# Editing a minibinder against a Sphingobium PilZ domain-containing protein

The target is a PilZ domain-containing protein from Sphingobium.

Target sequence: MTQEAPRIAPDMPRQRRETARDLVDFPTSIERGDTRLDVRLIDVSARGFHARCSDARFVRGEAVSVWLPQCGLVQARVMWGLRGCFGAQFMVPIDARTYPDILATLRGPAPANKAQGALPD

Starting binder: PSKAELAERRRRELEDEITDLRIEVSGMIQDFEERVRKGELSRSQMRAYKREIDKRISRMEEILGMAPFSSFIIEVVKIAREVSDELFKKHLGQ

Every structure and outcome here is a computed prediction, and none comes from a binding measurement.

## p.Gln30Leu

What happens when leucine replaces Gln30 in the binder's first helix?

Result: The edit is predicted to be very harmful, so the starting design remains the template, the best design so far on which each mutant is built. Gln30 rests against target Val59 and hydrogen-bonds to the backbone of target Arg60. Leucine's side chain cannot make that bond, but the mutant has no reliable pose, so the cause is uncertain.

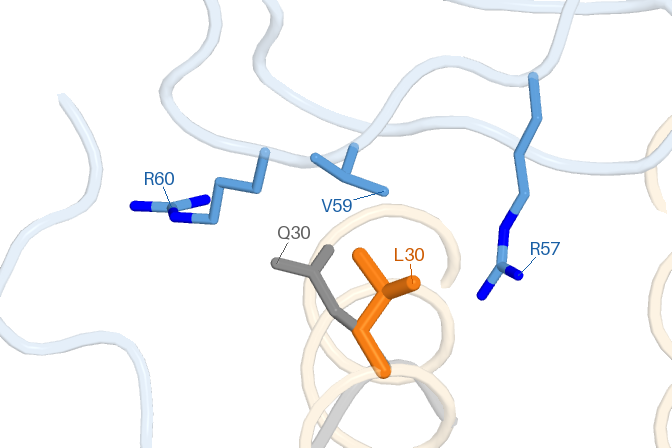
The p.Gln30Leu edit is overlaid on the template's pose, with the old side chain gray, the new one orange, and target Arg57, Val59 and Arg60 blue. These views use one predicted model apiece and draw its polar contacts as dashes; some don't hold up in repeat predictions, and the text doesn't count them.

## p.Glu33Leu, p.Ala48Ser and p.Glu82Gln

How does the binder respond to one edit in each of its three helices?

Result: This mutant is predicted to diminish binding sharply and cannot be placed with confidence. In the template, Glu33 and Glu82 form salt bridges with target Arg57 and Arg83, respectively, while Ala48 has no stable contact. Removing both charges may matter, although no single edit can be blamed.

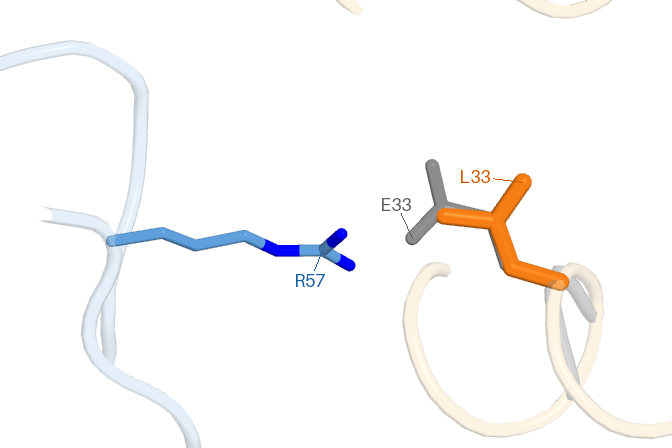
The p.Glu33Leu edit is overlaid on the template's pose beside target Arg57.

## p.Gln30Asn, p.Glu33Asp and p.Arg35Glu

What if helix 1 gets two shorter side chains and a charge reversal?

Result: The combination badly underperforms in silico. Asparagine and aspartate keep the chemistry of Gln30 and Glu33 but have less reach toward the target loop carrying Arg57, Val59 and Arg60. Binder Arg35 has no consistent partner in this template. With no dependable model of the mutant complex, the contacts leave the drop unexplained.

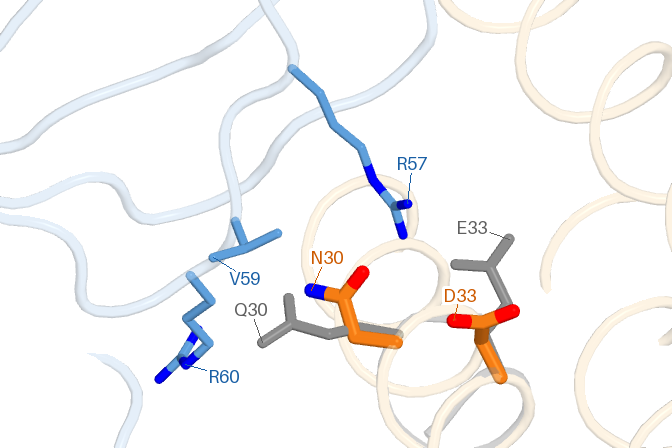
The p.Gln30Asn and p.Glu33Asp edits are overlaid on the template's pose near target Arg57, Val59 and Arg60.

## p.Asp16Phe, p.Asp20Glu and p.Ser70Leu

What do larger side chains do at two helix 1 positions and one loop position?

Result: Together they are predicted to be severely damaging, and no trustworthy pose emerges. In the template, Asp16 lies against target Arg17, Ser70 meets target Leu23, and Asp20 has no lasting contact. Losing an acid beside an arginine could contribute, but the edits are not tested separately.

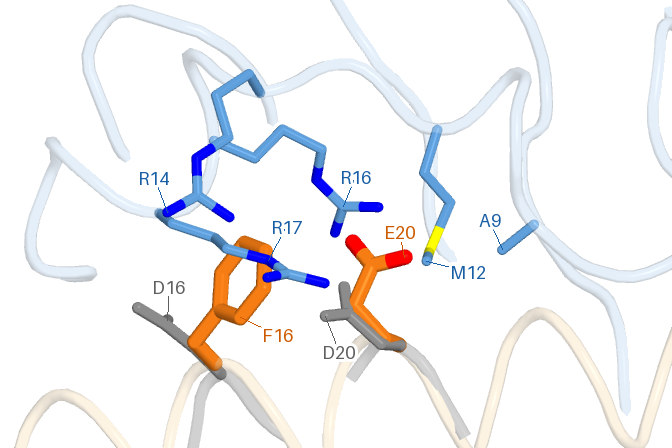
The p.Asp16Phe and p.Asp20Glu edits are overlaid on the template's pose near target Met12, Arg14, Arg16 and Arg17.

## p.Ile23Met and p.Glu82Arg

How does a methionine in helix 1 fare alongside a charge reversal in helix 3?

Result: The pair is predicted to be very harmful, leaving the binder's placement uncertain. Binder Ile23 nestles against target Met12, Met79 and Trp80, a hydrophobic patch that flexible methionine might fit less well. The other edit puts a positive charge where Glu82 pairs with target Arg83, plausibly turning attraction into repulsion.

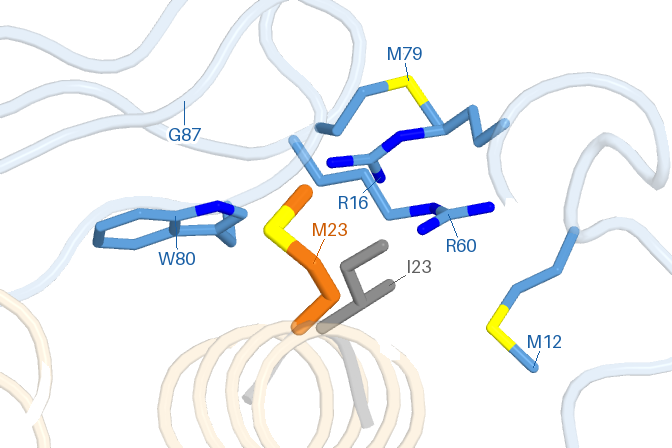
The p.Ile23Met edit is overlaid on the template's pose with target Met12, Met79 and Trp80.

## p.Ala48Lys

What does lysine do in place of Ala48 in helix 2?

Result: The edit is predicted to boost binding, and this mutant becomes the template. Alanine makes no stable contact, whereas lysine lies against Ala5 and Pro6 near the target's N-terminus. Its long hydrocarbon stem probably supplies the reach, apparently outweighing a lost contact between binder Gln45 and target Glu4.

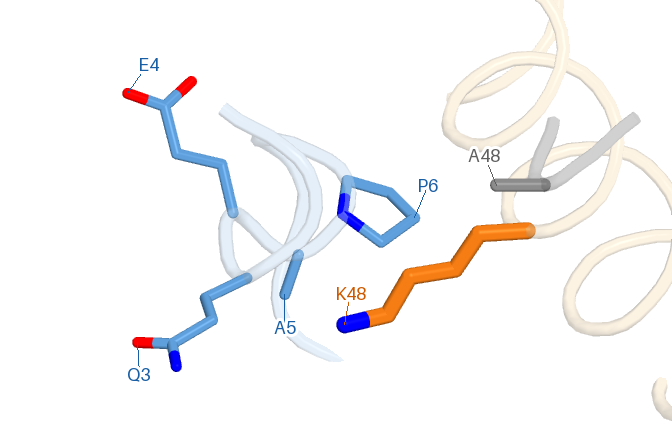
The p.Ala48Lys edit appears with target Gln3, Glu4, Ala5 and Pro6.

## p.Glu24Phe, p.Glu33Trp and p.Glu52Trp

What follows when three glutamates in helices 1 and 2 become aromatic?

Result: The mutant underperforms in silico by a wide margin. In the template, Glu24 grazes target Ile8 and Met12, Glu33 pairs with target Arg57, and Glu52 sits against target Pro6. The rings add bulk and remove charge, but without a credible pose those effects cannot be separated.

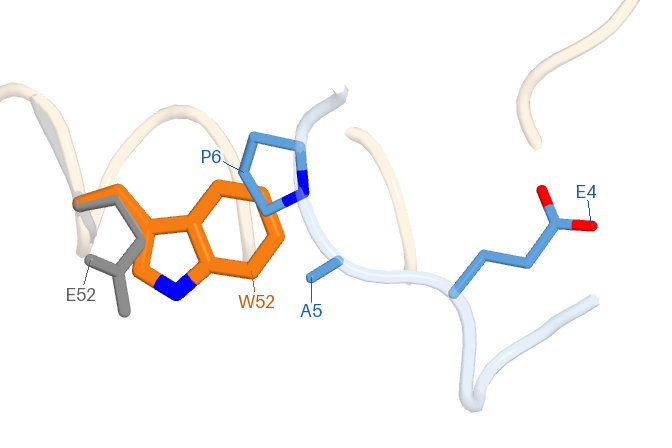
The p.Glu52Trp edit is overlaid on the template's pose beside target Glu4, Ala5 and Pro6.

## p.Thr19Ile

How does isoleucine compare with Thr19 in helix 1?

Result: On this template, the edit is predicted to diminish binding greatly. Isoleucine keeps threonine's branched shape and trades its hydroxyl for hydrocarbon. Binder Thr19 has no persistent target contact here, and the mutant cannot be placed reliably, so the contacts offer no explanation.

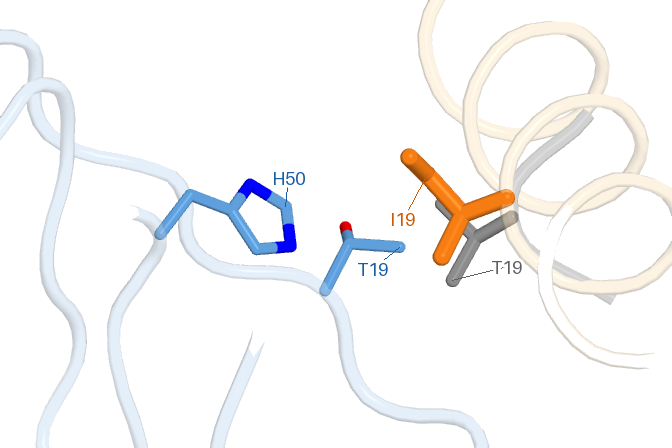
The binder's p.Thr19Ile edit is overlaid on the template's pose near the target's own Thr19 and His50.

## p.Asp16Lys, p.Val76Met and p.Glu82Asp

What comes of a charge reversal in helix 1 plus two conservative swaps in helix 3?

Result: The set is predicted to be highly damaging and yields no convincing pose. Binder Asp16 only brushes target Arg17, but Val76 fits against target Trp80 and Cys85, and Glu82 pairs with target Arg83. Lysine might be repelled, methionine might crowd the strand surface, or aspartate might fall short of its partner.

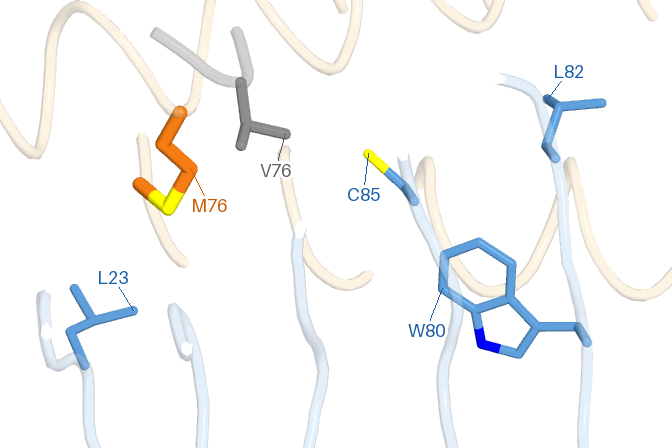
The p.Val76Met edit appears with target Leu23, Trp80, Leu82 and Cys85.

## p.Arg22Ile and p.Met60Ala

What happens with isoleucine at position 22 in helix 1 and alanine at position 60 in helix 2?

Result: The pair is predicted to be helpful, and both edits join the template. Like the arginine before it, Ile22 lies against target Trp80, and a compact hydrophobic side chain may suit that ring better. Binder position 60 has no stable target contact before or after, though an indirect contribution remains possible.

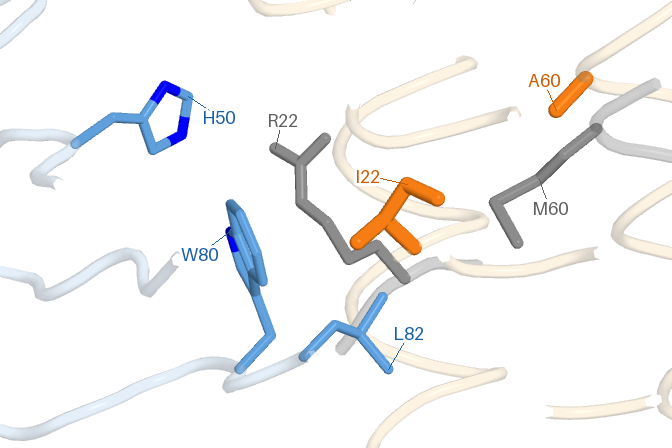
The p.Arg22Ile and p.Met60Ala edits appear with target His50, Trp80 and Leu82.

## p.Glu15Tyr

How does tyrosine fare in place of Glu15 in helix 1?

Result: It underperforms in silico and is not kept. Glu15 only skims target Arg21, whereas tyrosine leans on it and hydrogen-bonds to target Asp43 and His50. These added contacts do not explain the decline. Perhaps a negative charge near Arg21 is worth more, or burying polar groups costs more than the new bonds return.

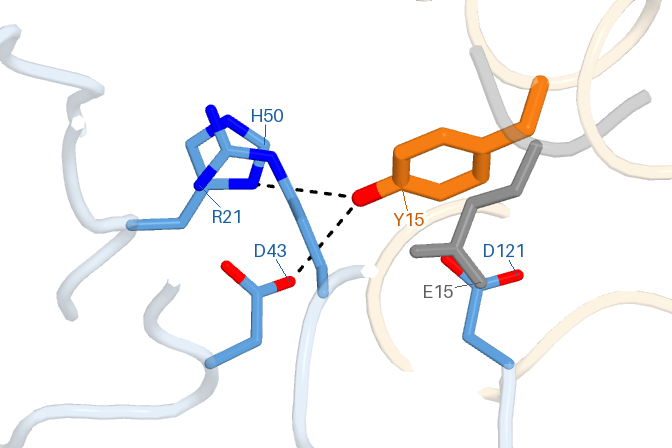
The p.Glu15Tyr edit appears with target Arg21, Asp43, His50 and Asp121.

## p.Glu24Lys and p.Phe72Arg

What do positive charges do at position 24 in helix 1 and position 72 in helix 3?

Result: They are predicted to be very harmful. Binder Phe72 sits among Ile42, His50, Arg52, Trp80 and Cys85 on the target's strands, while arginine retains only Ile42, suggesting that this site prefers an uncharged ring. Lys24 loses the salt bridge that glutamate makes with target Arg14. The binder also shifts, and its Asp31 and Arg35 leave target Arg7. Either edit could be responsible.

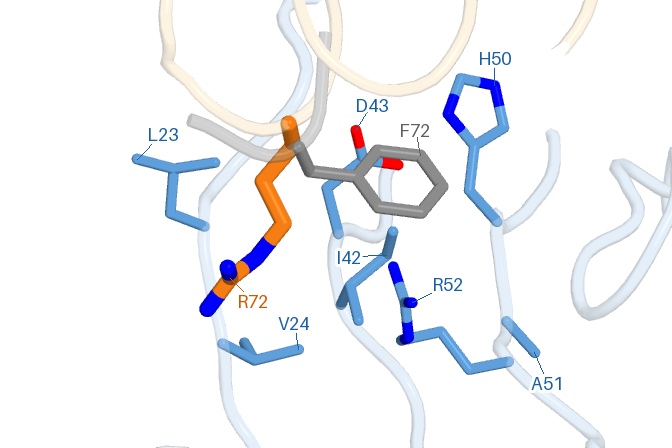
The p.Phe72Arg edit appears with target residues including Ile42, His50 and Arg52.

## p.Glu15Ile, p.Leu41Val and p.Glu75Lys

What if helices 1 and 3 each give up a glutamate while a loop leucine shrinks?

Result: This mutant is predicted to diminish binding steeply. Binder Glu75 forms a salt bridge with target Arg52, which lysine hardly reaches, consistent with repulsion between like charges. Ile15 loses a faint contact with target Arg21, and binder position 41 stays unengaged. Elsewhere, binder Arg12 and Asp20 let go of target Ala20 and Arg17, respectively.

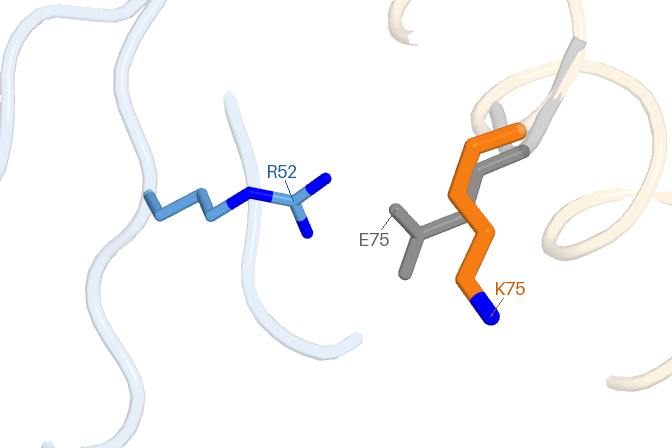
The p.Glu75Lys edit appears beside target Arg52.

## p.Glu17Gln, p.Gln30His and p.Glu33Ile

How does helix 1 respond to losing two acids and gaining a histidine?

Result: The combination is predicted to be tolerated, about level with the template, which stays unchanged. His30 keeps the contact with target Val59 but drops the hydrogen bond to target Arg60, and Ile33 gives up the salt bridge with target Arg57. Binder position 17 remains unengaged, while Ile23 picks up target Arg60. Neither lost polar link therefore seems essential in this setting.

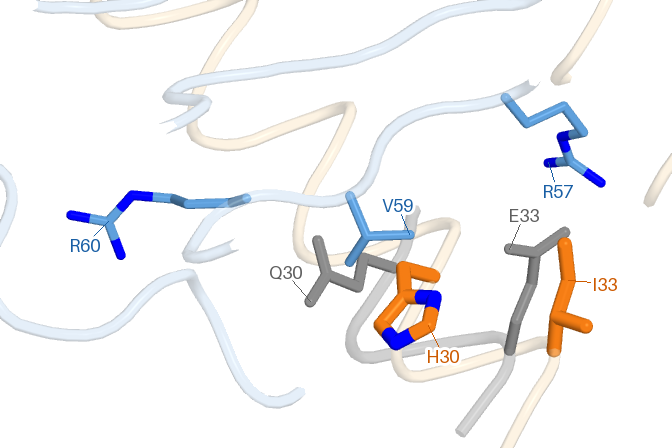
The p.Gln30His and p.Glu33Ile edits appear with target Arg57, Val59 and Arg60.

## p.Glu40Asp

Does a shorter acid in the loop after helix 1 change anything?

Result: The edit is predicted to be harmless but brings no clear gain, so it is not carried forward. Neither acid holds a target contact. Binder Asp31 loses its salt bridge with target Arg7, and binder Arg35 also parts from that arginine, so lost attraction and relieved repulsion may roughly cancel.

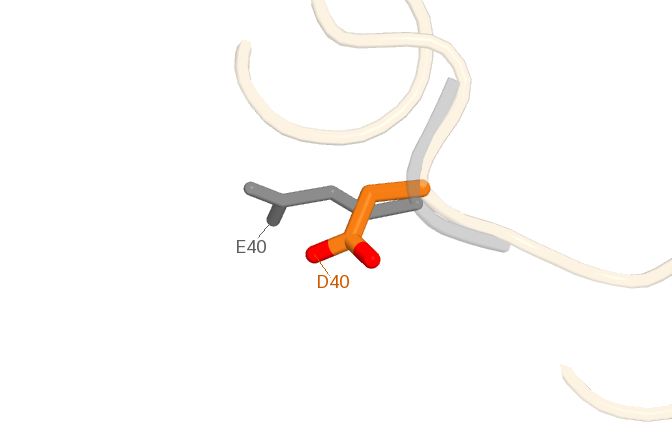
The p.Glu40Asp edit is shown with the old binder overlaid on the new pose and no target residue near enough to draw.

## p.Arg12Gln, p.Thr19Ile and p.Gln30Trp

What happens when glutamine, isoleucine and tryptophan enter helix 1 together?

Result: The trio is predicted to be advantageous and forms the new template. Gln12 keeps the contact with target Ala20. Trp30 stays against target Val59, perhaps making up for the missing hydrogen bond to target Arg60 with a broad hydrophobic face. Binder Thr19, which by now touches target Arg17, gives way to an isoleucine against target Arg21 and His50. Binder Glu15 gains a salt bridge with target Arg21, while Asp20 loses one with target Arg17.

Alone on an earlier template, p.Thr19Ile is predicted to be very harmful, so its effect may depend on the surrounding sequence. No single edit can take the credit here.

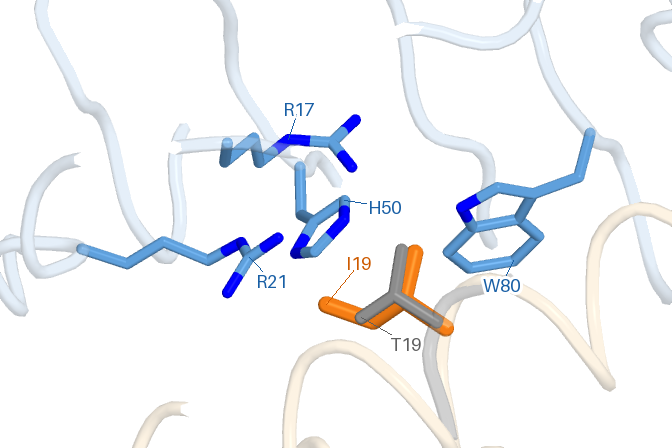
The p.Thr19Ile edit appears with target Arg17, Arg21, His50 and Trp80.

## p.Asp20Glu and p.Ala80Ile

What do larger side chains do at position 20 in helix 1 and position 80 in helix 3?

Result: The pair underperforms in silico and is dropped. Ile80 settles against target Leu82, which alanine only grazes, but Glu20 loses the salt bridge that Asp20 now makes with target Arg16. Binder Ile23 and Val83 also lose target Arg14 and Arg83, respectively. These losses may outweigh both the new contact and the easing of a like-charge approach between binder Arg35 and target Arg7.

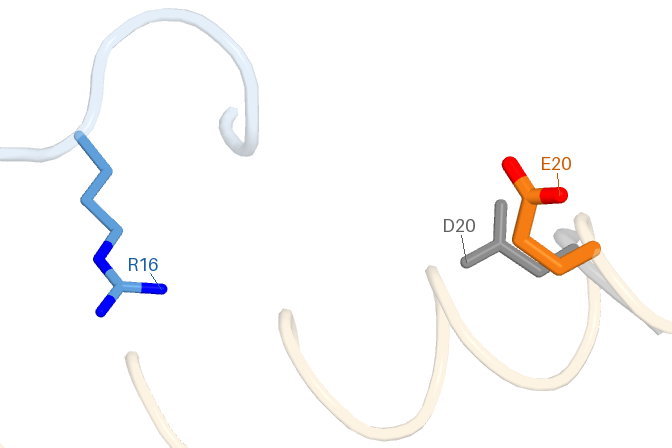
The p.Asp20Glu edit appears beside target Arg16.

## The final design

The best design carries p.Arg12Gln, p.Thr19Ile, p.Arg22Ile, p.Gln30Trp, p.Ala48Lys and p.Met60Ala. It far outperforms the starting binder in silico, and its interface is modelled with confidence.

Final binder: PSKAELAERRRQELEDEIIDLIIEVSGMIWDFEERVRKGELSRSQMRKYKREIDKRISRAEEILGMAPFSSFIIEVVKIAREVSDELFKKHLGQ

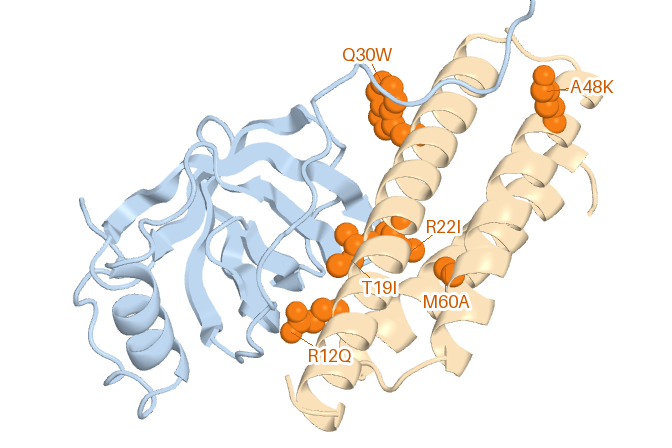
The whole final complex shows the target in pale blue, the binder in pale orange, and side chains that differ from the start as orange spheres.

## What this target wants from a binder

The predictions favor hydrophobic side chains on the target's strands, especially around Trp80. Binder Ile22, Ile23, Phe72 and Val76 all meet that ring, joined by the small Ser26, and Phe72 also reaches target Ile42, His50, Arg52 and Cys85. Binder Ile19 and Ile79 extend the patch to target His50 and Leu82, respectively.

Around this core, the models favor acids facing target arginines: binder Glu15 with Arg21, Asp20 with Arg16, Glu75 with Arg52, and Glu82 and Glu86 with Arg83. Every mutant altering position 15, 20, 75 or 82 underperforms in silico, although only position 15 is tested alone. The bridge from binder Glu33 to target Arg57 appears more dispensable.

At the edges, the predictions prefer lysine to alanine at binder position 48, against target Pro6. Position 30, against target Val59, accepts glutamine or, alongside other edits, histidine or tryptophan, whereas leucine is predicted to be very harmful in the starting design.

The predictions argue against putting a charge at binder position 72, reversing the acids that face target arginines, and assuming that a larger side chain with more contacts makes a better design.